# Substitutions in a minibinder against a Labrys RelE/ParE family toxin

The target is a type II toxin-antitoxin system RelE/ParE family toxin from Labrys.

Target sequence: MTTRYEIFFRLNARSDLLSIYKHIAKAVAPKTAGSFVLGIEEFCRGLTQFPQRGIVRPGMRPGTRLAFYRRQVTISYFIDEENKRIVILEILGKGRDFEAALGIKNKNG

Starting binder sequence: MKRKIKIYKVRIKSTGHEVYVIGYEENGKYYLFLLDFELGTLKSYEENSDSPPTLEEAIKSMMKSYGVPADDLEIEFLEEIEN

All structures and binding outcomes here are computed predictions rather than measurements.

## The sheet facing the target's helices

The first design carries F33P and E82Q, and its predicted affinity sinks below that of the starting binder. Binder F33, in strand 3, lies against target Y21, G34 and L38, whereas proline only grazes Y21. Binder residue 82 brushes target K26 in either form, and binder I81 loses its contact with that lysine. Proline offers less surface and lacks a backbone NH for strand pairing, making it the likelier cause, although the substitutions are not separated. Neither is kept.

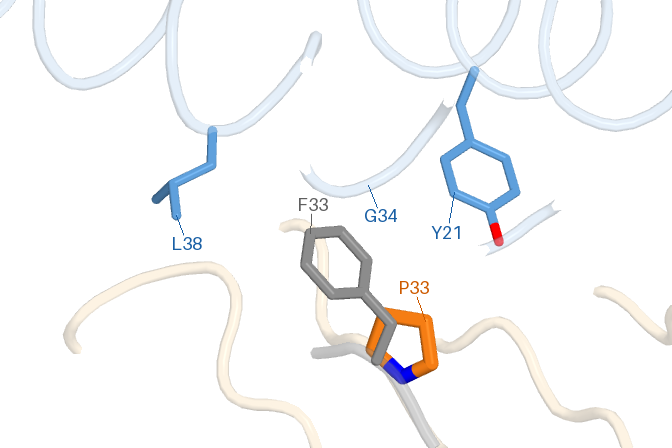
Binder F33P beside target Y21, G34 and L38, with the old side chain in gray, the new one in orange and target residues in blue. Throughout, dashed lines are the polar contacts of just the one model drawn; the text counts only contacts that most of the models share.

With L42I and E79K on the binder, predicted affinity falls far below that of the start. In strand 4, isoleucine retains the leucine's contacts with target L38 and E41 and adds V37. In strand 5, binder K79 still rests against target K22, but the salt bridge made by E79 is gone, and binder I81 again leaves target K26. Replacing an attractive charge pair with two lysines plausibly does the damage, though L42I may contribute. The starting binder remains the best design so far.

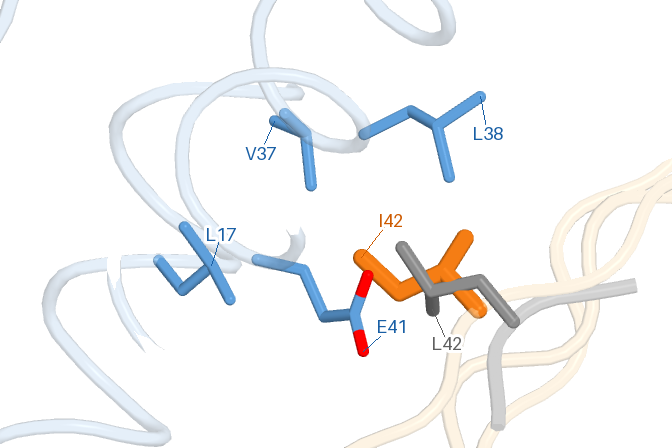
Binder L42I with target L17, V37, L38 and E41.

Following Y20E and F33L, the complex is predicted to be more stable. Binder Y20, in strand 2, leans on target L18, which the glutamate scarcely reaches, but binder L35 now takes up contact with L18. Binder L33 holds on to target Y21 and L38 while giving up G34. A smaller hydrophobic side chain may let the sheet settle more comfortably against the helices, though this design alone cannot divide the credit. Both substitutions are carried forward.

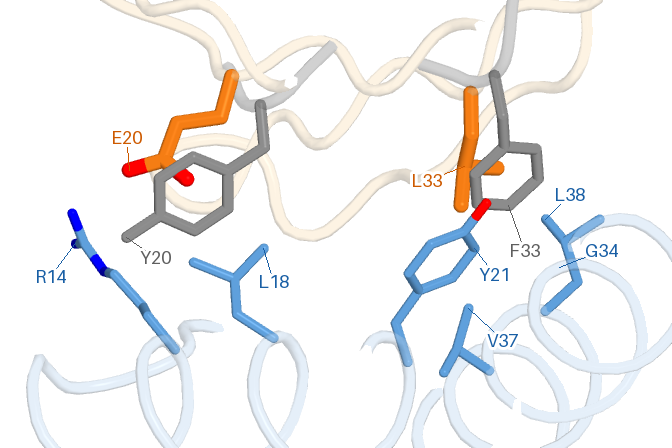
Binder F33L and Y20E with target R14, L18, Y21, G34, V37 and L38.

Given L35I, binding is expected to improve on the best design so far. The isoleucine, in strand 3, only skims target L18, where the leucine sat closely. However, binder F37 gains contact with target L18, and binder L42 with target L38. The benefit therefore seems indirect: a β-branched residue suits a strand and may leave room for its neighbours to fit. L35I is retained alongside Y20E and F33L.

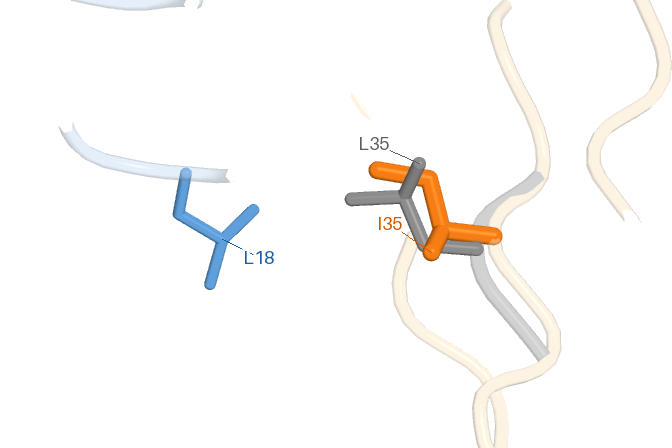
Binder L35I beside target L18.

The L34K design's predicted affinity drops far below that of the best design so far. Neither side chain at this strand 3 position makes lasting contact with the target, yet binder F37 loses target L18 and binder N83 loses target P30. Because side chains alternate along a strand, residue 34 probably points into the binder's own core, where a charge could distort the binding face from behind. Leucine stays.

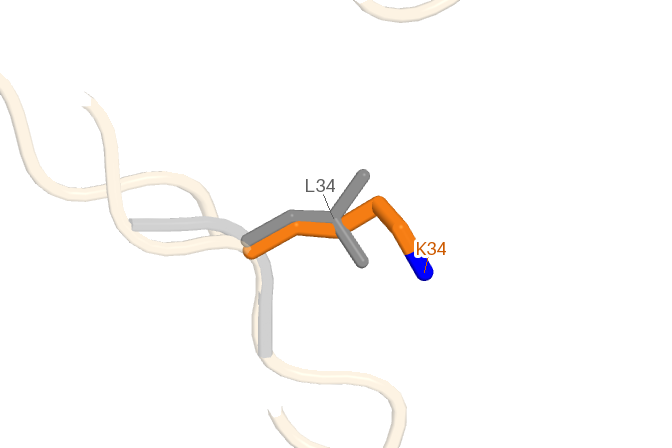
Binder L34K, with no target residue near enough to be drawn.

## The outer strands

With I5Y and I81K on the binder, predicted affinity decreases sharply. Before the change, binder I5 in strand 1 meets target P30, and binder I81 in strand 5 lies along target K22. Afterwards the binder cannot be placed reliably, so its new contacts are unknown. Tyrosine may crowd the proline, and lysine may be repelled by K22, but either could account for the loss. Both are discarded.

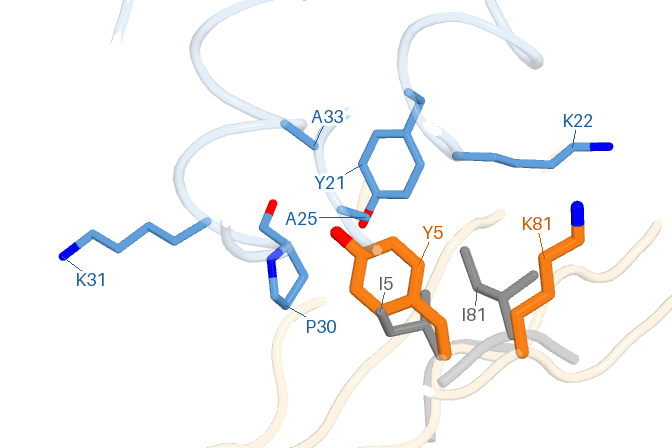
Binder I5Y and I81K, laid onto the earlier design's pose, with target Y21, K22, A25, P30, K31 and A33.

Following L42W, the modelled complex is much less stable than that of the best design so far. Binder L42 nestles among target L17, V37, L38 and E41, while the tryptophan design finds no dependable binding arrangement. This largely aliphatic site appears to have room for leucine but not for an indole ring, and the substitution is dropped.

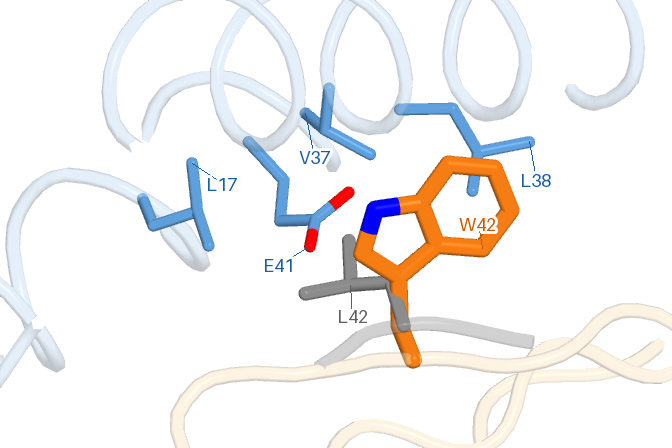
Binder L42W, laid onto the earlier design's pose, with target L17, V37, L38 and E41.

Given I5L, the expected binding is greatly diminished. Binder I5 rests on target P30, and with leucine the binder's position becomes too uncertain to assign contacts. The two residues are equal in size and similarly hydrophobic, so shape or strand preference may matter. Both leucine and the earlier tyrosine lack the β-branch of isoleucine, which is kept.

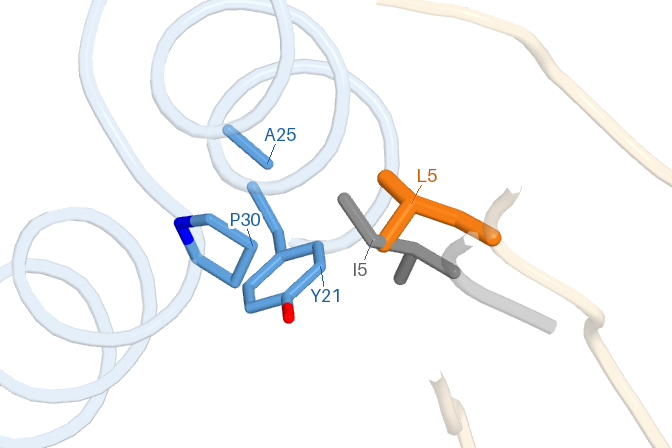
Binder I5L with target Y21, A25 and P30.

## The loops, the C terminus and the supporting scaffold

The D50S design's predicted affinity stays about level with the best design so far. Neither aspartate nor serine in this binder loop engages the target consistently, which probably explains why removing the charge matters so little. The substitution is not carried forward.

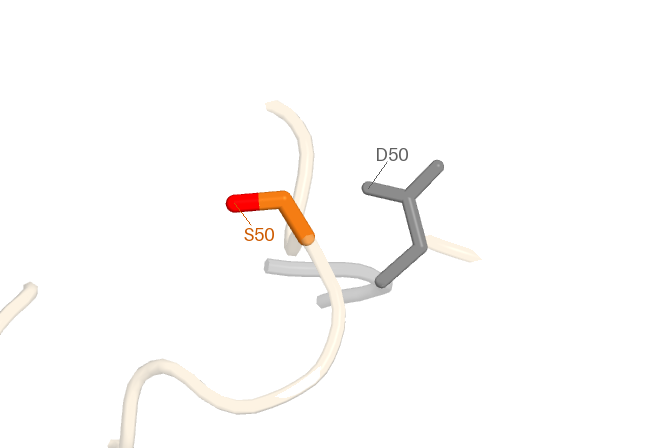
Binder D50S, with no target residue close enough to be shown.

With N83E on the binder, predicted affinity is much reduced. The terminal N83 hydrogen-bonds to the backbone of target A25 and V28 and sits against P30. Glutamate loses these interactions and makes only glancing contact with target K26. An asparagine amide can donate hydrogen bonds to carbonyls exposed at the end of a helix, which a carboxylate cannot, and this is the likely reason for the loss. N83 remains.

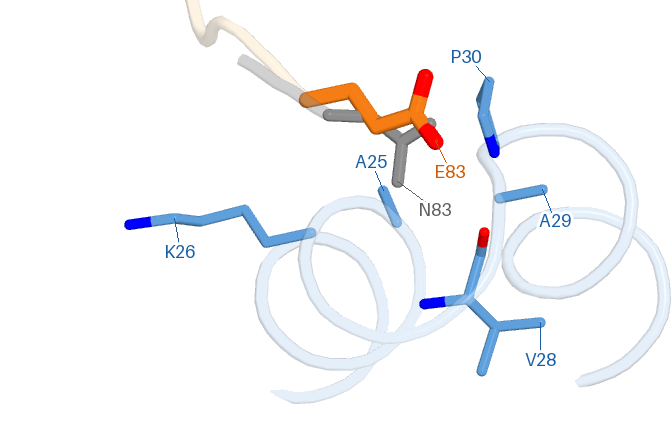
Binder N83E with target A25, K26, V28, A29 and P30.

Following L34K and E46M, the complex is predicted to be far less stable. Neither position, in strands 3 and 4 respectively, has a persistent target partner before or after. Elsewhere, binder F37 gains a backbone hydrogen bond to target R14 but loses L18, and binder L42 loses target L38. Binder N83 picks up target K26 while giving up its hydrogen bond to A25. Since L34K alone is already very costly, it could explain the result, and E46M evidently does not rescue it. Neither is adopted.

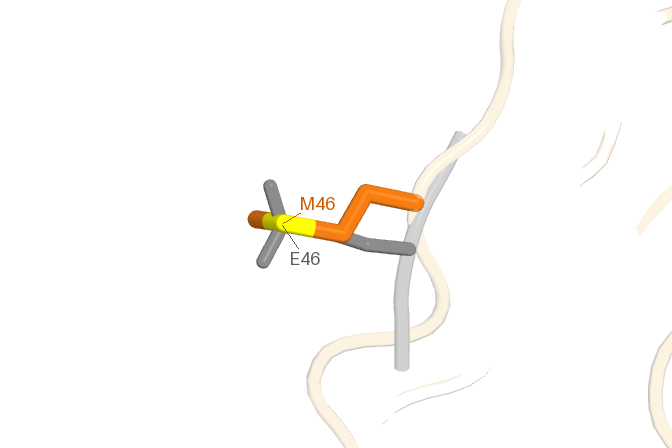
Binder E46M, with no target residue within drawing distance.

Given F37W and N83K, much weaker binding is expected. Binder F37 reaches from a loop to target F9, R14, L17 and L18, while binder N83 engages target A25, V28 and P30. No trustworthy placement emerges for the new design. Tryptophan may overfill the phenylalanine's site, and lysine may fail to reproduce the short amide's hydrogen-bond geometry, but their effects cannot be told apart. The pair is set aside.

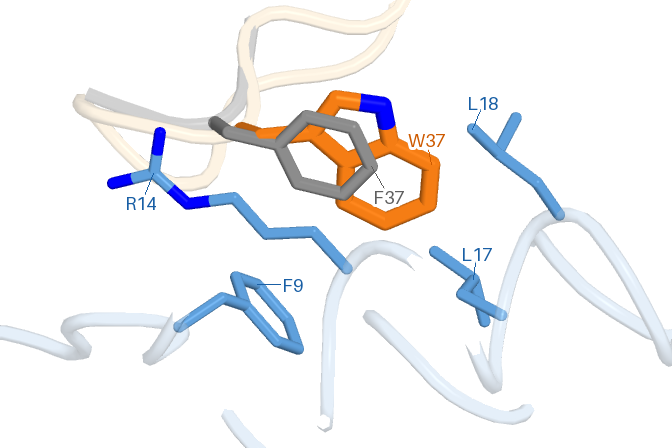
Binder F37W, laid onto the earlier design's pose, with target F9, R14, L17 and L18.

## The hydrophobic centre and its margins

The L42H design's computed affinity sinks far below that of the best design so far. Histidine keeps target L38 and E41 but loses L17 and V37. Binder F37 also parts from target L18, and binder N83 from target P30. A flat, polar ring seems a poor match for these aliphatic side chains. Leucine is retained, and no design that replaces it has matched it, although isoleucine appears only together with E79K.

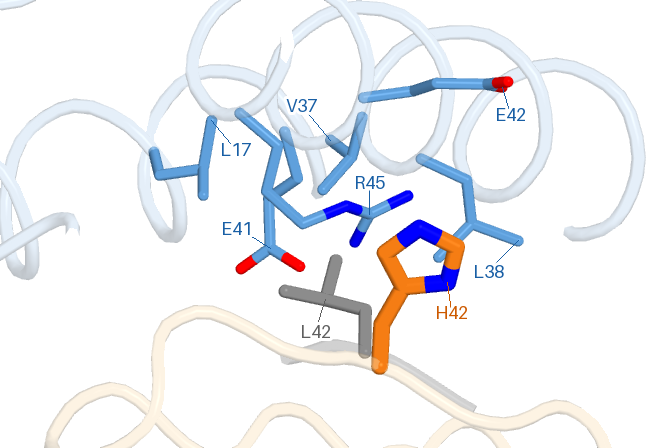
Binder L42H with target L17, V37, L38, E41, E42 and R45.

With L33F on the binder, predicted affinity decreases. The restored phenylalanine reaches target G34 and V37 as well as Y21 and L38, and binder I22 and I35 gain contact with target L18. In exchange, binder F37, L42 and N83 lose target L18, L17 and P30, respectively. The larger ring thus appears to improve its own contacts at the expense of the wider fit. This reversal isolates position 33 and supports keeping leucine, while the separate effect of Y20E remains unknown.

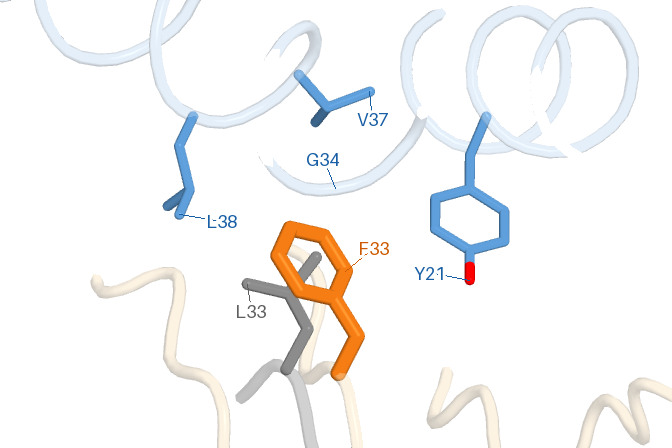
Binder L33F with target Y21, G34, V37 and L38.

Following I7V and L39W, the modelled complex is far less stable. Binder I7, in strand 1, lies against target K22, and binder L39, in a loop, lightly brushes the target's I7 and R45. The altered binder has no reliable orientation, so contacts cannot settle the cause. Valine may be too short or tryptophan too bulky, and neither is kept.

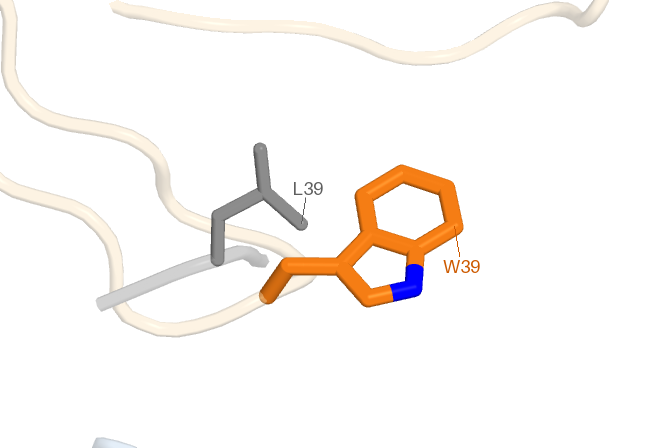
Binder L39W, with no target residue near enough to appear.

Given Y24L, binding is expected to be much poorer than in the best design so far. Binder Y24, in strand 2, lies against target P30, whereas the leucine design cannot be positioned with confidence. Aromatic rings often stack favourably on proline, and a shorter aliphatic side chain probably cannot replace that interaction. Tyrosine stays.

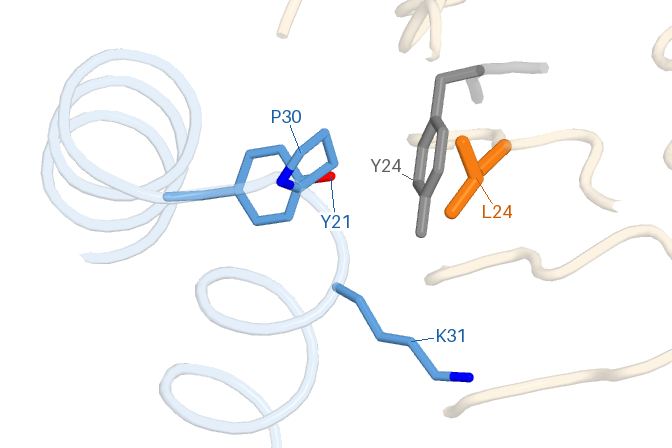
Binder Y24L with target Y21, P30 and K31.

## The interface as a whole

The best design overall carries Y20E, F33L and L35I. It is predicted to bind better than the start, with moderate confidence in the modelled interface.

Final binder sequence: MKRKIKIYKVRIKSTGHEVEVIGYEENGKYYLLLIDFELGTLKSYEENSDSPPTLEEAIKSMMKSYGVPADDLEIEFLEEIEN

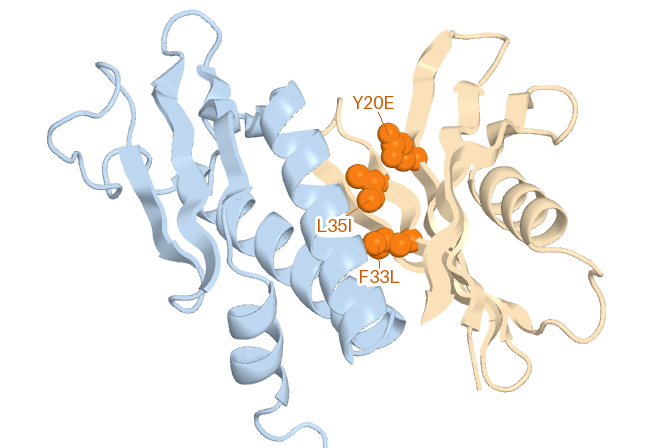
The whole final complex, with the target in pale blue, the binder in pale orange and the side chains changed by Y20E, F33L and L35I as orange spheres.

The predictions favor a closely fitted hydrophobic centre: binder L33 against target Y21 and L38, binder L42 among target L17, V37, L38 and E41, and binder F37 against target F9, R14, L17 and L18, apparently helped by β-branched I35. Around target P30, they favor isoleucine at binder position 5, tyrosine at 24, and an asparagine at 83 that can hydrogen-bond to the target backbone.

The best design also preserves salt bridges from binder E38 and E79 to target R14 and K22, respectively, and a backbone hydrogen bond from binder G40 to target R45. Binder I7 and I81 lie along target K22, binder I22 meets target Y21, and binder R3 meets target P30. None of these positions is tested alone.

The predictions argue against ring side chains at binder positions 33 and 42, a charge at 34 and an acid at 83. Less directly, they discourage proline in strand 3 and lysines facing target K22. Even an exchange between leucine and isoleucine can shift predicted binding in either direction, so each side chain is best judged by its effect on the whole interface.